# Antibody substitutions against a Frankiaceae thioredoxin

A loop glycine, its backbone open to hydrogen bonding, marked the site on the target, a thioredoxin from Frankiaceae. The binder was an antibody Fv. No binding was measured; all structures and outcomes were computed predictions.

Target: MSSTPSPAGVVTAPAGQVVTVTDRSFADLVLDSQVPVLVDFWAEWCPPCRMMAPVLDRIAADYAGRLVVASLNCDEQPQTARTYGVLAMPTFKIFRGGEPVASVVGARSGAAMRKLLDEHL

Starting design: VH: QVQLEQSGAEVKKPGSSVKVSCKASGPDSNTYFISWVRQAPGQGLEWMGRIHPFFDKKNYAQKFQGRVTFTADKSTATSYMELRSLKSEDTAVYYCARPGDIEAPLSLDVWGLGTTVTVSS VL: DIVMTQSPLSLPVIPGEPASISCRSSQSLLYSNGQNLLDWYLQKPGQSPQLLIYLASNRASGVPDRFSGSGSGTDFTLTISRVEAEDVGVYYCLQTKNIHNITFGGGTKLEIK

Folding the sequences together gives this model.
Amino acid sequence: MSSTPSPAGVVTAPAGQVVTVTDRSFADLVLDSQVPVLVDFWAEWCPPCRMMAPVLDRIAADYAGRLVVASLNCDEQPQTARTYGVLAMPTFKIFRGGEPVASVVGARSGAAMRKLLDEHL
Amino acid sequence: QVQLEQSGAEVKKPGSSVKVSCKASGPDSNTYFISWVRQAPGQGLEWMGRIHPFFDKKNYAQKFQGRVTFTADKSTATSYMELRSLKSEDTAVYYCARPGDIEAPLSLDVWGLGTTVTVSS
Amino acid sequence: DIVMTQSPLSLPVIPGEPASISCRSSQSLLYSNGQNLLDWYLQKPGQSPQLLIYLASNRASGVPDRFSGSGSGTDFTLTISRVEAEDVGVYYCLQTKNIHNITFGGGTKLEIK
């Protein structure tokens, strides 16, 4: 397991793995990304959220270099969840250039998720 | 609906600093990056950088690093651009701008009216 | 940095005639999703810039359909099919591929003969 530090001291997660983000790290890991970021807004009480974890792991691996996959626990990171109006779990938002460009609610198949991603990458 | 209101014209001496304000109106005003763009008389547009008011994330164009500071006051939805060590070539109109609700998150759809800064001895 | 070069510098036109403005980038603006990260802006005399075209070919809200954008990669064109007097001003292209340093072209002044 390895991580590649960014220039100027910014720490990034290993390529091809889902990166955990927090209210504190969101700007550096999501808003500052030169590639699109898929953010999974989830909560522990959400069984469909847990079902998406292996799907997102595979997407992170397959889209390495073209997409960052980020995971945000809404109960632990309430500032970011509120900022983007996350009311239901799971919510997936695609960020590009620091702005949300797509938002979908609910678990879905890996194929459906890849179709959505390919429209926005 | 979304408007960017800028502070009034300034006349400054060389060596001083100027701080231009940009107040955003409308919903979610703290959740979009605010870009700063300047235009010297008879010259083209020059991007200076941007700030995300909620996360305090900043990107400065290389030319302005070390001389410009962006800040934001979330309670008033107001962003600020401060340019230090003013020279006569800093005489320009300074604009704030932000993305709109379109599929192009870096496209500057909403513009302030500009703030004229004149640097003369 | 991505350098944006516009031509011509000045474009005198007769109302009712077509006009074309060229923008070239030092690097490809083609993004992985097939979009070209290139905008066009118009600054009318005494006004703030306004977005005309985003993502190379999409008209912003309220922009007349006589304005169209085309091109890909490093070569882009803004076309006005029939110039009207209200179209006078300076046209700028903007690359948005480098989110840490977006850069404008030098501008093309469109004026009535």

Numbering ran sequentially along each chain, not by an antibody scheme. Binder residues are marked heavy or light; all others belong to the target.

## Light lysine 97 to valine

Computed against the starting design, this substitution was positive for binding. In CDR-L3, the lysine had only grazed Gln34, whereas the valine hydrogen-bonded to it through its backbone, perhaps because the loop resettled. Light Asn98 lost its own bond to Gln34. This variant became the running best.

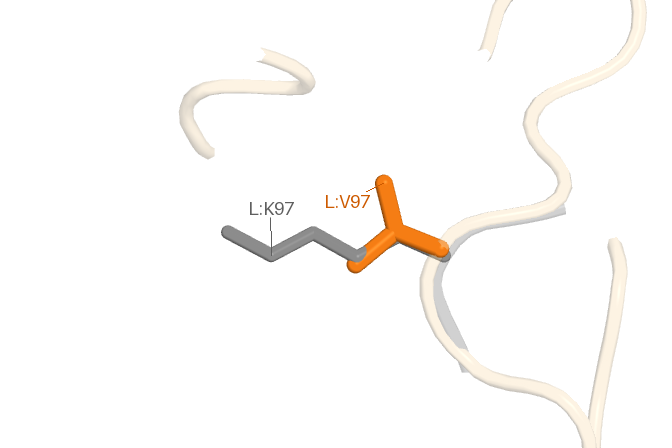
Light lysine 97 to valine, with the old side chain gray and the new orange; target residues, blue where drawn, were out of range. Here and below, any dashes link polar atoms that lie close in one sampled model; the text goes by what most predictions agree on, which may be fewer bonds.

## Heavy threonine 31 to alanine and lysine 57 to arginine

Following these substitutions, the target was predicted to be bound far worse than by the running best. In CDR-H1, alanine gave up most of threonine's packing against Thr83. In CDR-H2, arginine kept the salt bridge to Asp32 but lost the one to Asp28, along with lysine's packing.

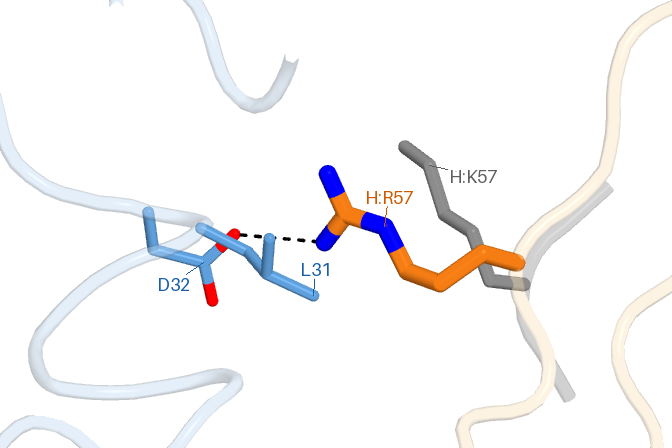
Heavy lysine 57 to arginine near Leu31 and Asp32, with the old binder overlaid on the new pose.

## Heavy asparagine 30 to tyrosine; light histidine 100 to arginine

What this variant did to modeled binding was reduce it sharply. Heavy position 30 made no lasting contact either way. Light Arg100 traded histidine's packing and side-chain hydrogen bond with Asp32 for a salt bridge, while light Ile99 lost its backbone bond to Gln34.

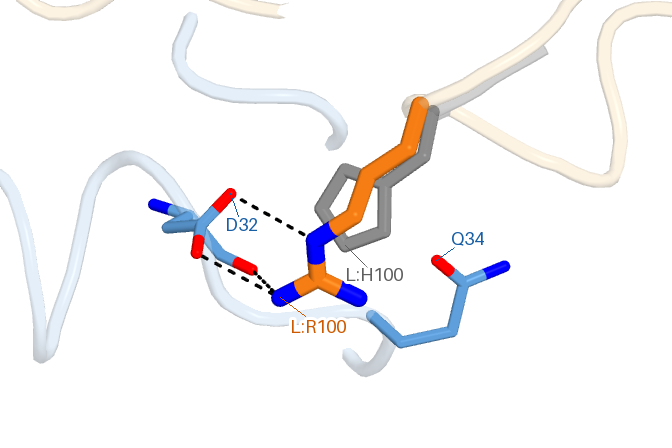
Light histidine 100 to arginine beside Asp32 and Gln34.

## Light leucine 37 to tyrosine

In the model, this substitution appeared to leave the binder far worse at binding. The CDR-L1 leucine had made no persistent contact, and the variant could not be placed reliably, so contacts offered no explanation.

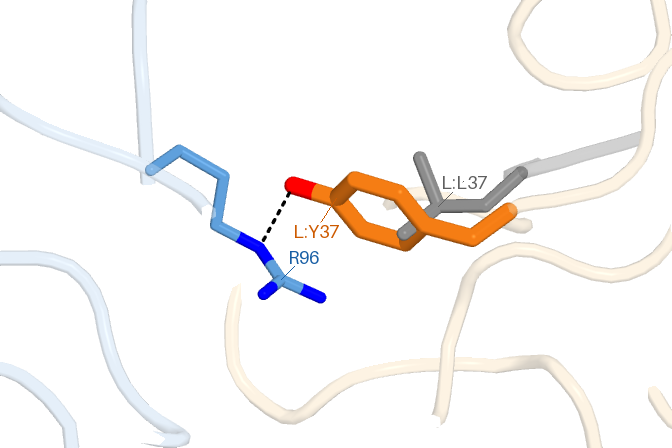
Light leucine 37 to tyrosine near Arg96.

## Heavy lysine 57 to arginine

Modeled here was the arginine alone, and it appeared to impair binding. Like lysine, it lay against Ala27 and Asp32 and formed salt bridges with Asp28 and Asp32. Heavy Phe55 lost contact with Thr80, however, suggesting that the bulkier group disturbed CDR-H2 in this background.

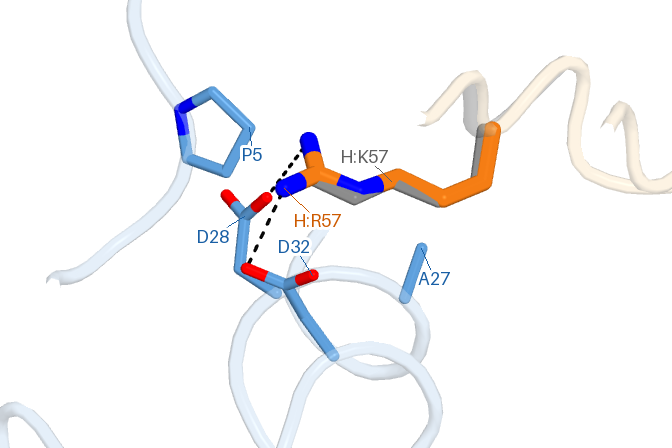
Heavy lysine 57 to arginine among Ala27, Asp28 and Asp32.

## Heavy tyrosine 32 to phenylalanine and phenylalanine 33 to leucine; light serine 32 to aspartate and isoleucine 99 to arginine

For this variant, predicted binding deteriorated greatly, and no dependable pose emerged. Heavy Phe33 had rested against Leu31 and Gly98, and light Ile99 against Gln34 and Gly97. Disrupting either may have mattered, but neither was isolated.

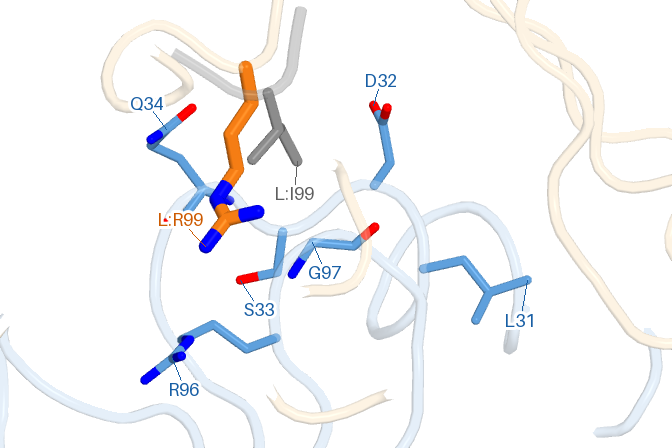
Light isoleucine 99 to arginine, overlaid on the earlier pose near Gln34 and Gly97.

## Heavy phenylalanine 33 to arginine and proline 99 to aspartate; light asparagine 33 to serine and isoleucine 99 to leucine

Computed against the running best, this set was strongly negative for binding, and its pose was uncertain. Heavy Pro99 had touched Glu99, which might repel an aspartate. Light Asn33 had hydrogen-bonded to the terminal Leu121, another contact put at risk.

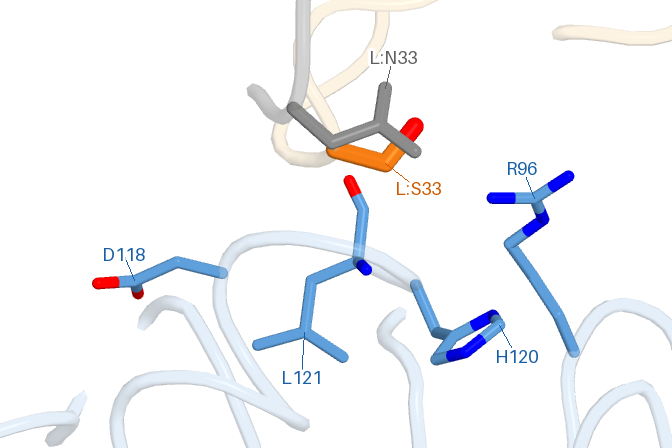
Light asparagine 33 to serine, overlaid on the earlier pose near His120 and Leu121.

## Heavy asparagine 30 to tyrosine and lysine 57 to arginine; light isoleucine 99 to proline and histidine 100 to arginine

Following these substitutions, the target was predicted to be bound far better, and the whole set was carried forward. Heavy Tyr30 now reached Thr83, and heavy Arg57 preserved lysine's contacts. Light Pro99 released Gln34 but stayed against Gly97. Light Arg100 left Asp32, hydrogen-bonded to the backbones of Leu31 and Ser33, and leaned on Gly97. Heavy Thr31 also gained a bond to the Thr83 backbone.

All but the proline had appeared in unfavorable variants. Its rigid ring may have shaped CDR-L3 to suit the arginine, but it was never introduced alone.

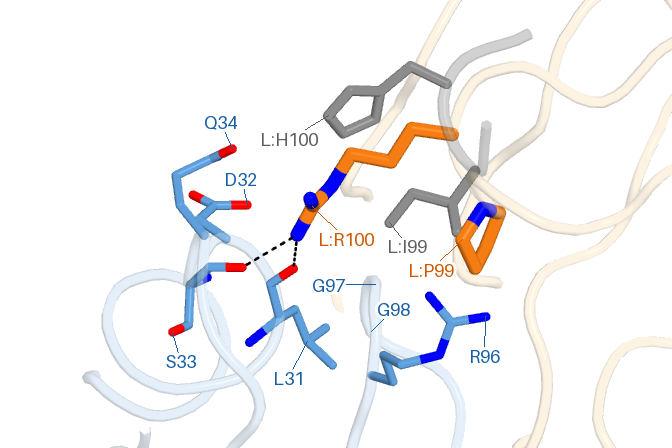
Light isoleucine 99 to proline and histidine 100 to arginine near Leu31, Ser33 and Gly97, with the old binder overlaid on the new pose.

## Heavy isoleucine 102 to glutamate; light leucine 37 to tyrosine

What this pair did to predicted binding was improve it, and both were kept. In CDR-H3, glutamate retained isoleucine's packing against Val101 and Ala102, lost Pro100, and added hydrogen bonds to the backbone and side chain of Ser103. Light Tyr37 lay against Arg96, which leucine had only brushed. Since this tyrosine had fared badly alone, its effect probably depended on the glutamate or the changed background.

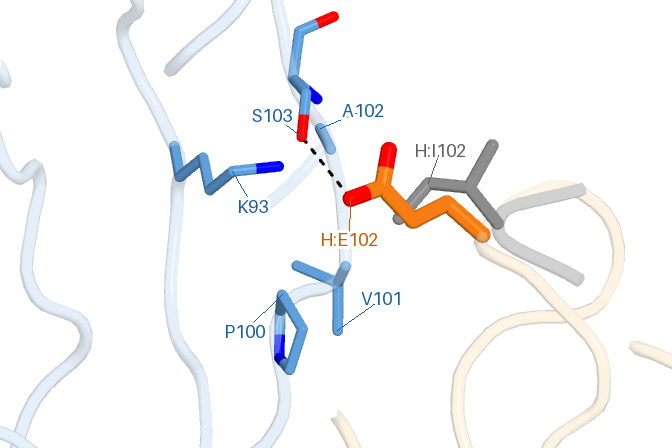
Heavy isoleucine 102 to glutamate beside Val101, Ala102 and Ser103.

## Heavy phenylalanine 54 to threonine

In the model, threonine appeared to leave the binder no better or worse at binding. It maintained the CDR-H2 contact with Gln79 and added packing and a hydrogen bond with Thr83, perhaps offsetting the lost ring. The running best kept phenylalanine.

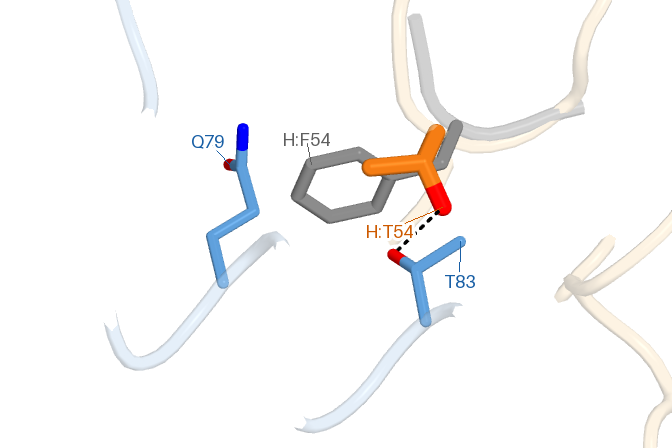
Heavy phenylalanine 54 to threonine beside Gln79 and Thr83.

## Heavy phenylalanine 33 to glycine; light tyrosine 37 to arginine

Modeled here was the removal of both rings, which appeared to impair binding severely. Glycine lost phenylalanine's contacts with Gly98 and Glu99. The binder adopted a different pose, with light Arg37 pairing with Glu76 instead of lying against Arg96, whose like charge may have repelled it.

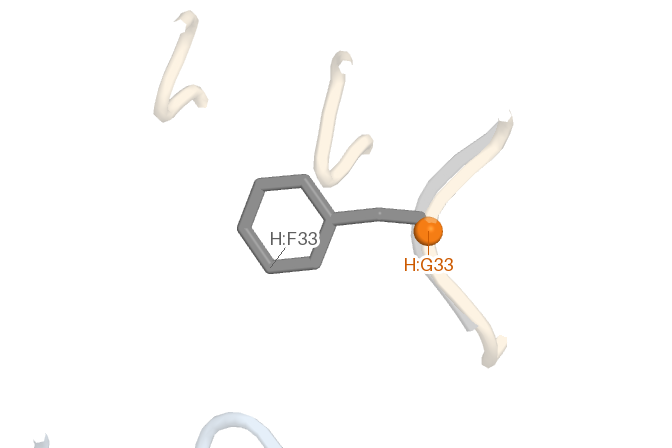
Heavy phenylalanine 33 to glycine, with the old binder overlaid on the new pose and no target residue nearby.

## Heavy phenylalanine 33 to tyrosine, phenylalanine 54 to leucine and leucine 106 to valine; light valine 97 to phenylalanine

For this variant, binding was expected to deteriorate markedly. Heavy Tyr33 kept its packing but lost the backbone bond to Glu99. The shorter heavy Val106 withdrew from Arg96 and Val101 and scarcely reached Glu99. These seemed the likelier causes, since heavy Leu54 still met Gln79 and light Phe97 retained a backbone bond to Arg96.

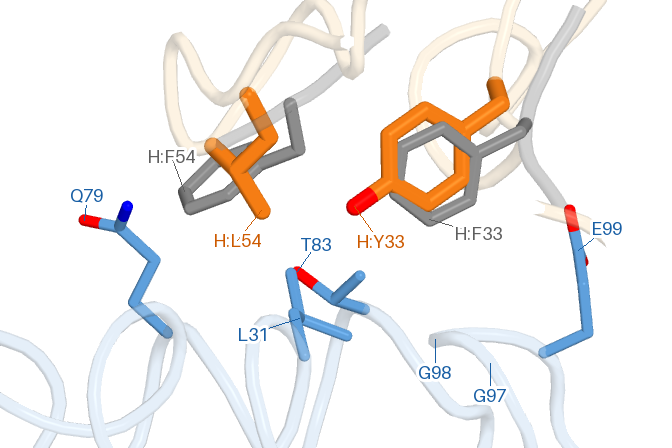
Heavy phenylalanine 33 to tyrosine and phenylalanine 54 to leucine, with Gln79, Thr83, Gly98 and Glu99.

## Heavy proline 99 to leucine, proline 105 to alanine and leucine 106 to valine; light asparagine 98 to glycine

Computed against the running best, this set was strongly negative for binding and gave no trustworthy pose. Heavy Pro105 and heavy Leu106 had covered Val101. Trimming them may have cost packing, and removing prolines may have loosened CDR-H3.

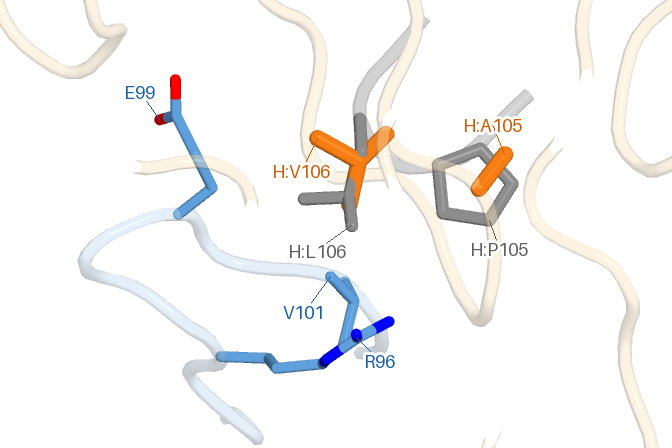
Heavy proline 105 to alanine and leucine 106 to valine, overlaid on the earlier pose near Arg96, Glu99 and Val101.

## Light proline 99 to phenylalanine

Following this substitution, the target was predicted to be bound worse than by the running best. Phenylalanine still touched Gly97, but light Arg100 lost that contact and gained a bond to the Asp32 backbone. This supported the inference that proline positioned its neighbor.

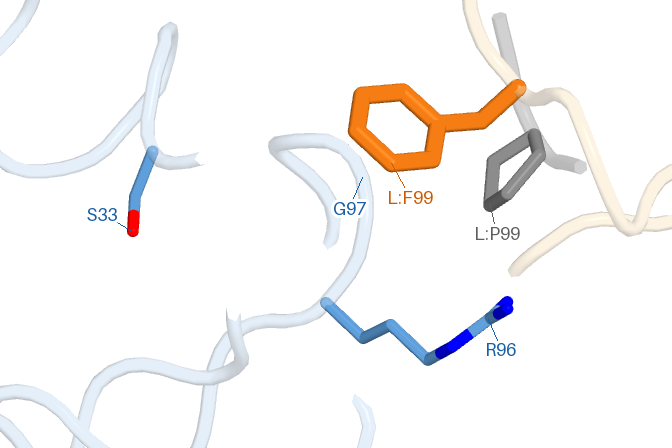
Light proline 99 to phenylalanine near Ser33, Arg96 and Gly97.

## The final design

The best design overall combined the first, eighth and ninth variants and was predicted to bind far better than the start.

Final design: VH: QVQLEQSGAEVKKPGSSVKVSCKASGPDSYTYFISWVRQAPGQGLEWMGRIHPFFDRKNYAQKFQGRVTFTADKSTATSYMELRSLKSEDTAVYYCARPGDEEAPLSLDVWGLGTTVTVSS VL: DIVMTQSPLSLPVIPGEPASISCRSSQSLLYSNGQNYLDWYLQKPGQSPQLLIYLASNRASGVPDRFSGSGSGTDFTLTISRVEAEDVGVYYCLQTVNPRNITFGGGTKLEIK

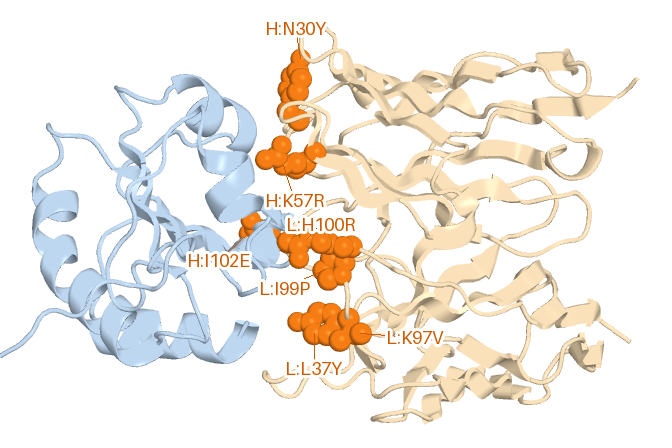
The final complex, with the target pale blue, the binder pale orange and the substituted side chains as orange spheres.

The predictions favored close packing from Arg96 to Val101, using phenylalanine at heavy 33, proline at heavy 105, leucine at heavy 106, and proline followed by arginine at light 99 and 100. Valine suited light 97. Glutamate at heavy 102, reaching Ser103, was favored jointly with tyrosine at light 37. On the helices, heavy Thr31 bonded to Thr83, aromatic heavy Phe55 covered Phe26, Leu31 and Tyr84, and a positive side chain at heavy 57 met Asp28 and Asp32.

The predictions disfavored every variant that replaced heavy Phe33 or shortened heavy Leu106, although neither change was isolated. Heavy Arg57, light Arg100 and light Tyr37 were favored only in particular combinations.